A nanobody against the archaeal UPF0201 protein ENU61_02145

The target was ENU61_02145, a UPF0201 family protein from a Nitrososphaeria archaeon. The site was a mostly helical patch with a loop running alongside it. Nothing here was measured in a lab: all structures and effects on binding were computed predictions.

Target sequence: MYIKYFYSPFIYVMTGGMKIRIEAEVYPTESSEKVIQAAKNLFPTINFYLEDRGGVQIVVGEGAGLESLENLKNMFRNRRIRAAARSILRQSNLNGRMVFHMNKQAAYARQASFTEPFTESPLPPIKVEVEADDIDKLIEWLTE

Starting nanobody: EVQLVESGGGLVQAGGSLRLSCVASGITVEDSALAWYRQPPGNERDWVATIIDGIPAYADSVKGRFTVSRDNAKNTLYLQMNSLEPEDTATYYCWDDESDIWGQGTLVTVSS

Predicted complex (target, then binder):
Amino acid sequence: MYIKYFYSPFIYVMTGGMKIRIEAEVYPTESSEKVIQAAKNLFPTINFYLEDRGGVQIVVGEGAGLESLENLKNMFRNRRIRAAARSILRQSNLNGRMVFHMNKQAAYARQASFTEPFTESPLPPIKVEVEADDIDKLIEWLTE
Amino acid sequence: EVQLVESGGGLVQAGGSLRLSCVASGITVEDSALAWYRQPPGNERDWVATIIDGIPAYADSVKGRFTVSRDNAKNTLYLQMNSLEPEDTATYYCWDDESDIWGQGTLVTVSS
């Protein structure tokens, strides 16, 4: 894991400030191990841990740099949904911050499928938050 | 073989509404990444709307006026166009991301 104040200025500048945070709520009816596996299937280079927030379990992971998104990029390409993914991600861009949601059950089955953040689905989504200096260029790379 | 067939185009007065249909064969609309594009006379094709995994996305010029949707039982993609303006005049195309197949298009003319 990169912690910016622990890395040399050259490494920090080269990574361009790209950061990713992933959160997935674990409902009482779910296995935390399966939720971690679902997140790991999308982001295999990120280490995930459990947090307890007032009695609610949350799977959390953080990463930096393009390598943290490389598998997701490959999944969009393999599913042949690159243009569609680009369109969805562009509408989620809020001034250098991009937030999107992935279907947890699809992720467990090793498929990258989008979902809505406030659905009446029985299972909460995998929330992905990405910050970068140039989010539009990141989206272009992620969906090329 | 993937085939996409658009219909529902026609002549409509400004402020009016139309619903376009795109009937698909060779793919399942529910599982596909599908889009609407339009080509105004003498211009390039412009992206209008996309739907994948039940999630729509829209070009800024049509947000709030157009709605993309699917009827999975009929294997059909729809574009509901409301509050039409003369600038919406174009041939509208359905497109499948995976196969890179286009329909033949349906003409929409919005008169002032």

Numbering runs sequentially along each chain, not by an antibody scheme. The helical patch spanned target R79 to Q91, and the loop ran from S113 to E116. The nanobody's CDR2 bridged the two, while CDR3 lay against target R80 to A84. Each variant was built on and compared with the parent, meaning the best design so far. All edits were in the nanobody.

The first variant, I52L/D53T, ranked far lower than the starting design. In CDR2, I52 had nestled against target I81, A84 and I88, while D53 formed a salt bridge with target R79 and a hydrogen bond to the backbone of target F114. The variant could not be placed reliably. Losing the charge was a plausible cause, but leucine's different branching may also have mattered.

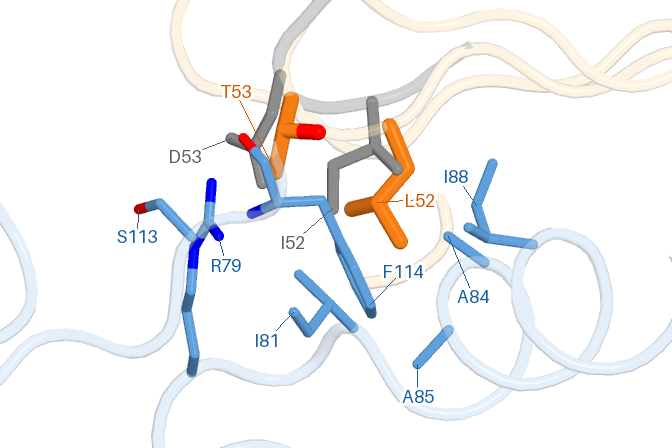
I52L/D53T is laid onto the parent's pose near target R79, I81, I88 and F114, with old side chains gray, new ones orange and target residues blue. Here and below, any dashes link polar atoms that lie close in one sampled model; the description keeps to bonds found in a majority of the models.

With A33G/I55N/Y58H, predicted binding was much weaker. Binder A33 in CDR1 had touched target I81. In CDR2, I55 had lain between target I88 and the F114 to E116 stretch, and Y58 had only grazed target Q91. No dependable complex emerged. Removing a methyl group and making position 55 polar probably cost nonpolar contact, though the edits could not be judged separately.

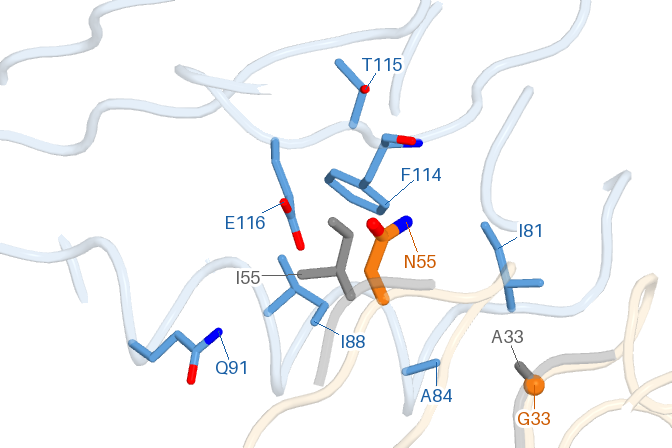
I55N and A33G are overlaid on the parent's pose beside target I81, I88 and F114 to E116.

I55S/P56G/E98Q was predicted to strengthen binding and became the parent. Binder S55 gave up contact with target F114 but still touched I88 and E116, and it hydrogen bonded to the T115 backbone. Binder G56 kept the bond from its own backbone to target Q91. In CDR3, E98 had merely rested against target R80, whereas Q98 also reached I81, bonded to the R79 backbone and used its own backbone to bond to R80. Elsewhere, binder G54 gained a backbone-to-backbone bond with target F114, and binder K63 met target Q91. Glutamine can donate a hydrogen bond to a backbone carbonyl, which charged glutamate cannot, but the gain could not be assigned to that edit alone.

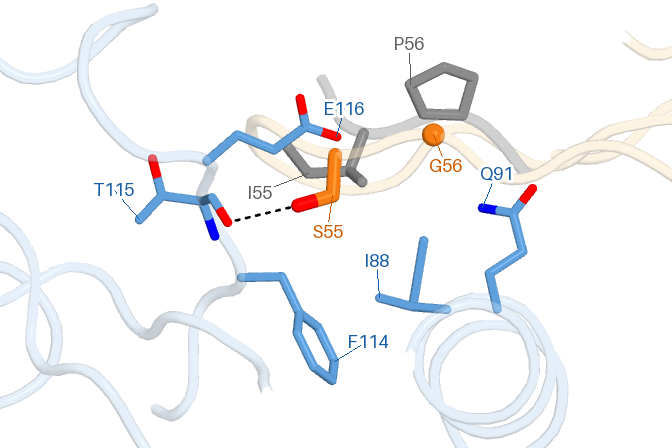
I55S and P56G are shown with target I88, Q91 and F114 to E116.

Predicted affinity increased with S55L/G56P, which was carried forward along with Q98. Binder L55 traded serine's hydrogen bond for contact across target I88, F114, T115 and E116, much like the original isoleucine. The restored P56 kept its backbone bond to target Q91, while the new contacts from binder G54 and K63 disappeared. Better filling of the space between helix and loop, a stiffer CDR2, or both may have outweighed those losses.

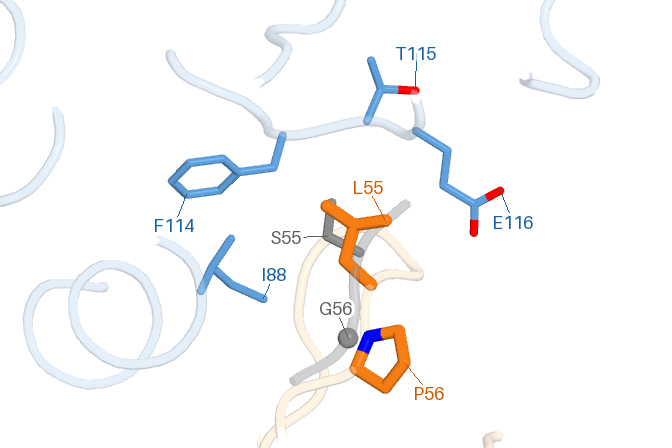
S55L/G56P is shown against target I88 and F114 to E116.

G54L reduced predicted binding and was dropped. Binder G54 in CDR2 had only brushed target E116, and leucine made contact with target T115, so the contacts did not explain the decline. Glycine allows backbone angles that other residues resist, and this part of CDR2 may have needed that freedom.

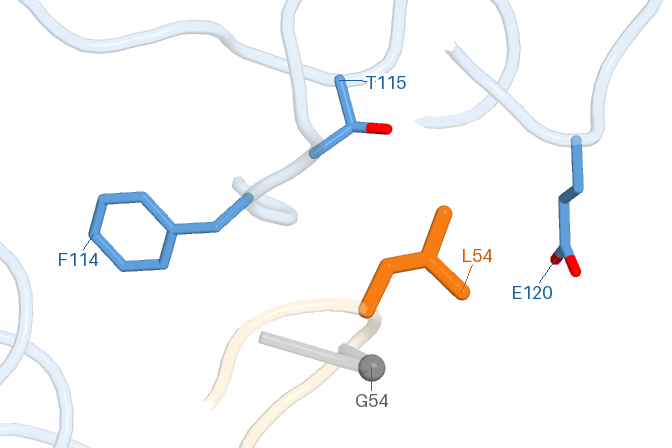
G54L appears beside target F114, T115 and E120.

T50P/L55K ranked far below the parent. Binder T50, at the start of CDR2, had sat against target A84 and S87, and L55 had covered target I88 and F114. The variant had no trustworthy binding geometry. Proline could have distorted the strand by removing a backbone NH, and lysine brought a charge to a largely nonpolar spot.

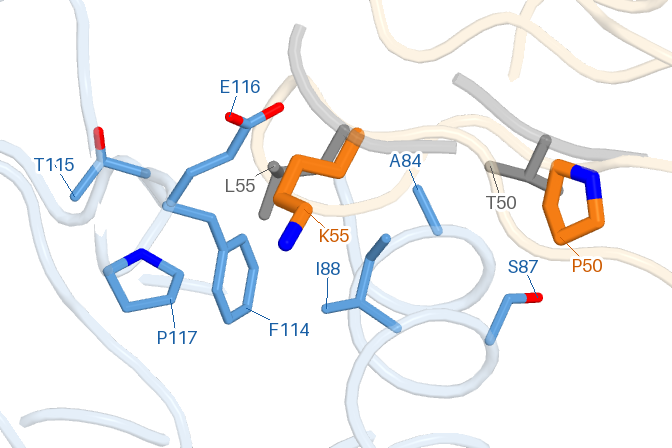
L55K and T50P are laid onto the parent's pose near target A84, S87, I88 and F114.

For Y58F/D97Y, predicted affinity decreased sharply. Binder Y58 had been at the fringe, near target Q91, but D97 in CDR3 had hydrogen bonded to the backbone of target A83 and A84 and touched I81 and A83. With no reliable pose to inspect, replacing that small carboxylate with a bulky ring seemed the likelier cause, although it was not isolated.

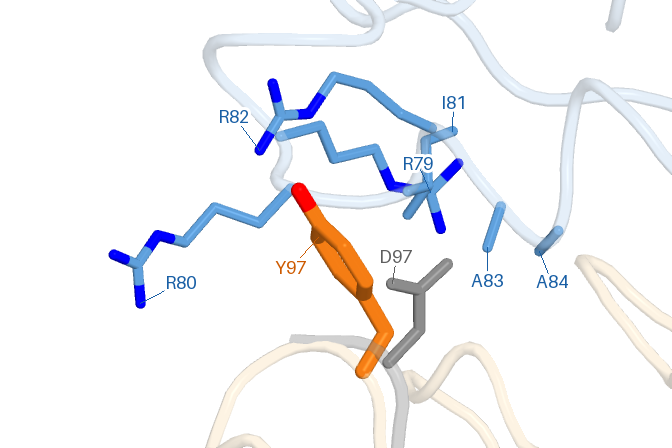
D97Y is overlaid on the parent's pose beside target R79 to A84.

D97E improved predicted binding and gave the next parent. Binder E97 kept aspartate's bonds to the backbone of target A83 and A84, added one to the R82 backbone, and came into contact with target R80. Backbone NH groups in the first turn of a helix lack partners within the helix and suit a carboxylate well. The extra methylene probably let glutamate cap this helix end more completely, and as a lone edit it could take the credit.

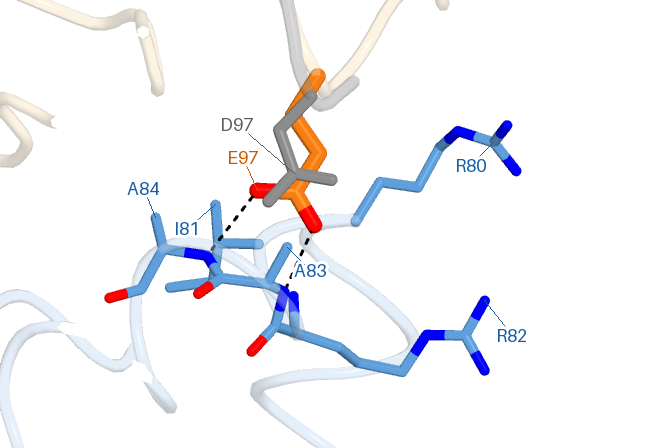
D97E is shown with target R80 to A84.

D53E/Q98D was predicted to weaken binding greatly. Binder D53 had reached both target R79 and the F114 backbone, and Q98 had bonded to the R79 backbone. The variant found no convincing placement. Glutamate kept the charge at 53 but may have been too long for that arrangement, while aspartate at 98 was shorter and lacked the amide donor. Either could have been responsible.

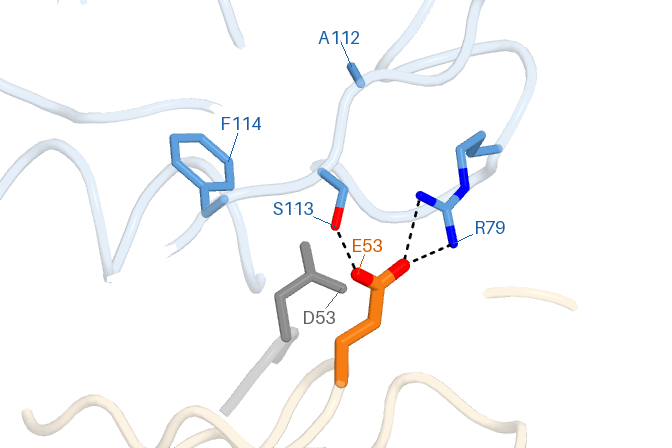
D53E is shown near target R79, A112, S113 and F114.

Predicted binding was also far weaker for D53M/E97V, which could not be positioned with any certainty. Binder D53 had held target R79 and the loop, and E97 had held the backbone of target R82 to A84. Neither methionine nor valine could reproduce those polar bonds, so the nanobody probably lost anchors in both CDR2 and CDR3.

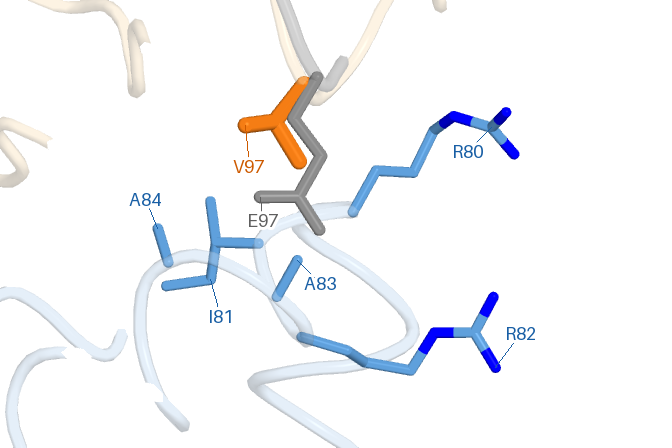
E97V is laid onto the parent's pose next to target R80 to A84.

The variant D31S/T50R/L55I ranked much lower, and its pose was uncertain. Binder D31 in CDR1 had hardly reached target R79, and isoleucine at 55 had been accommodated in the starting design. Suspicion therefore fell on T50R, which put a long, charged side chain where threonine had fitted against target A84 and S87. That remained an inference, since the edits came together.

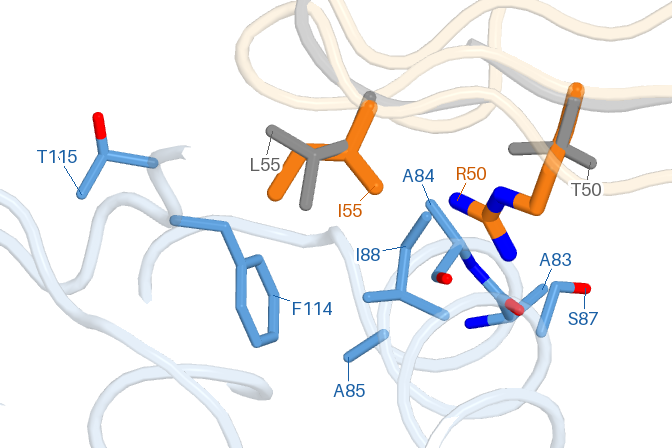
L55I and T50R are overlaid on the parent's pose near target A84, S87, I88 and F114.

D53W/Y58L brought a large decrease in predicted affinity and left no credible pose. In this parent, binder Y58 bonded to target Q91 through its backbone, something leucine could in principle retain. Tryptophan at 53, however, could not form the salt bridge to target R79 and may have crowded target S113 and F114, making it the more suspect edit.

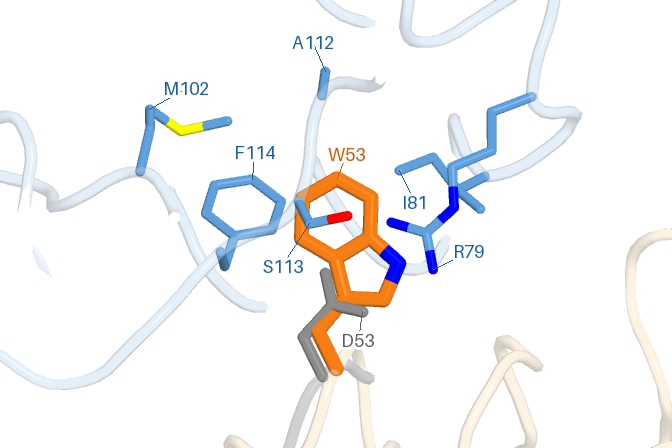
D53W is laid onto the parent's pose among target R79, I81, S113 and F114.

L55K on its own greatly reduced predicted binding. Leucine had lain against target I88 and F114 to E116, and with lysine the complex was no longer well defined. The nearby acid, target E116, apparently did not compensate for placing a charge beside I88 and F114. This edit was thus enough to account for the drop with T50P/L55K, leaving the proline's own effect unknown.

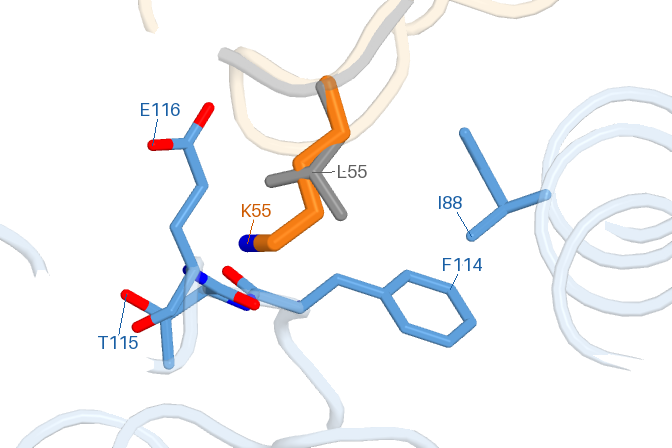
L55K is overlaid on the parent's pose beside target I88 and F114 to E116.

With P56L/E97Q, predicted binding was much weaker and the nanobody shifted on the target. Binder L56 kept the backbone bond to target Q91. Binder Q97 still touched target I81 but lost the bonds to the R82 to A84 backbone, bonding instead to the A112 backbone and, through its own backbone, to R79. In the binder's framework, Y37 gained a bond to the target R80 backbone and W47 met target A83 and A84. Meanwhile binder A33 left target I81, and binder T50 and I52 left target A84. A neutral amide may have been a poorer helix cap, though losing the proline could also have contributed.

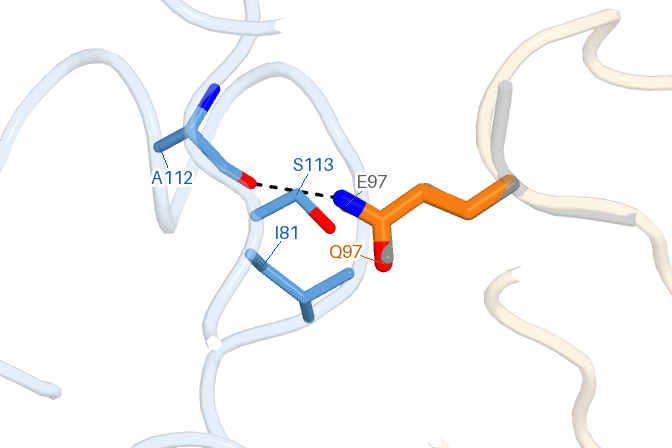
E97Q is shown with target I81, A112 and S113, with the old binder laid onto the new pose.

E97L was predicted to weaken binding severely, and no reliable complex was obtained. Leucine's side chain could accept none of the hydrogen bonds that binder E97 had received from the backbone of target R82 to A84. This single edit suggested that nonpolar bulk near target I81 and A83 was no substitute for those bonds.

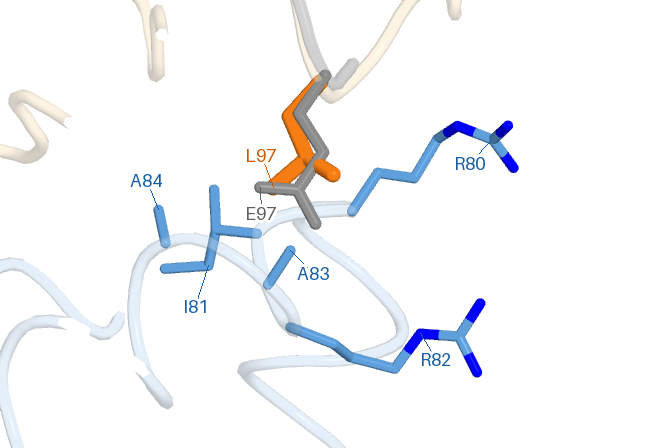
E97L is laid onto the parent's pose beside target R80 to A84.

The best design overall was the one produced by D97E, which differed from the start by I55L/D97E/E98Q. It ranked far higher than the starting nanobody, and its interface was predicted with confidence.

Final nanobody: EVQLVESGGGLVQAGGSLRLSCVASGITVEDSALAWYRQPPGNERDWVATIIDGLPAYADSVKGRFTVSRDNAKNTLYLQMNSLEPEDTATYYCWDEQSDIWGQGTLVTVSS

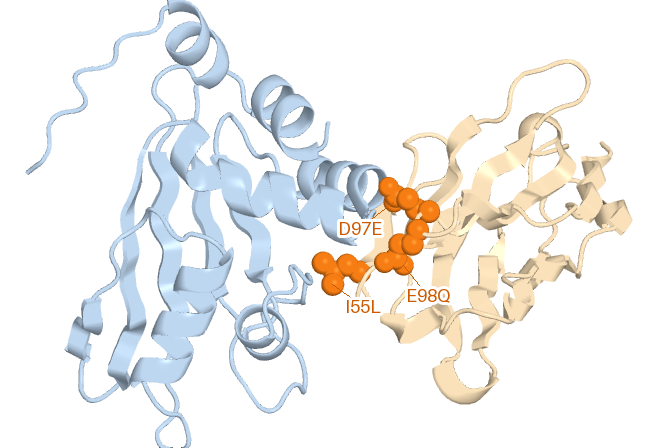
The final complex is shown with the target pale blue, the nanobody pale orange and the side chains of I55L/D97E/E98Q as orange spheres.

For this target, the predictions favored acidic anchors on either side of a mostly nonpolar center. Binder position 97 did best with glutamate facing the backbone of target R82 to A84, with aspartate the runner-up. Position 53 did best with aspartate pairing with target R79 and the F114 backbone, although every replacement there came with another edit. In the center, binder A33, T50, I52 and L55 covered target I81, A84, S87, I88 and F114, supported by binder W47, A57 and W95. At the edges, the favored design had glutamine at 98 bonding to target R79 and R80, and the backbone of binder P56 and Y58 bonding to target Q91.

The clearest things to avoid, each predicted from a single edit, were lysine at binder position 55, leucine at 97 and leucine in place of G54. Combined edits also argued, less directly, against replacing D53, removing the charge at 97 in other ways, or putting proline or arginine at 50.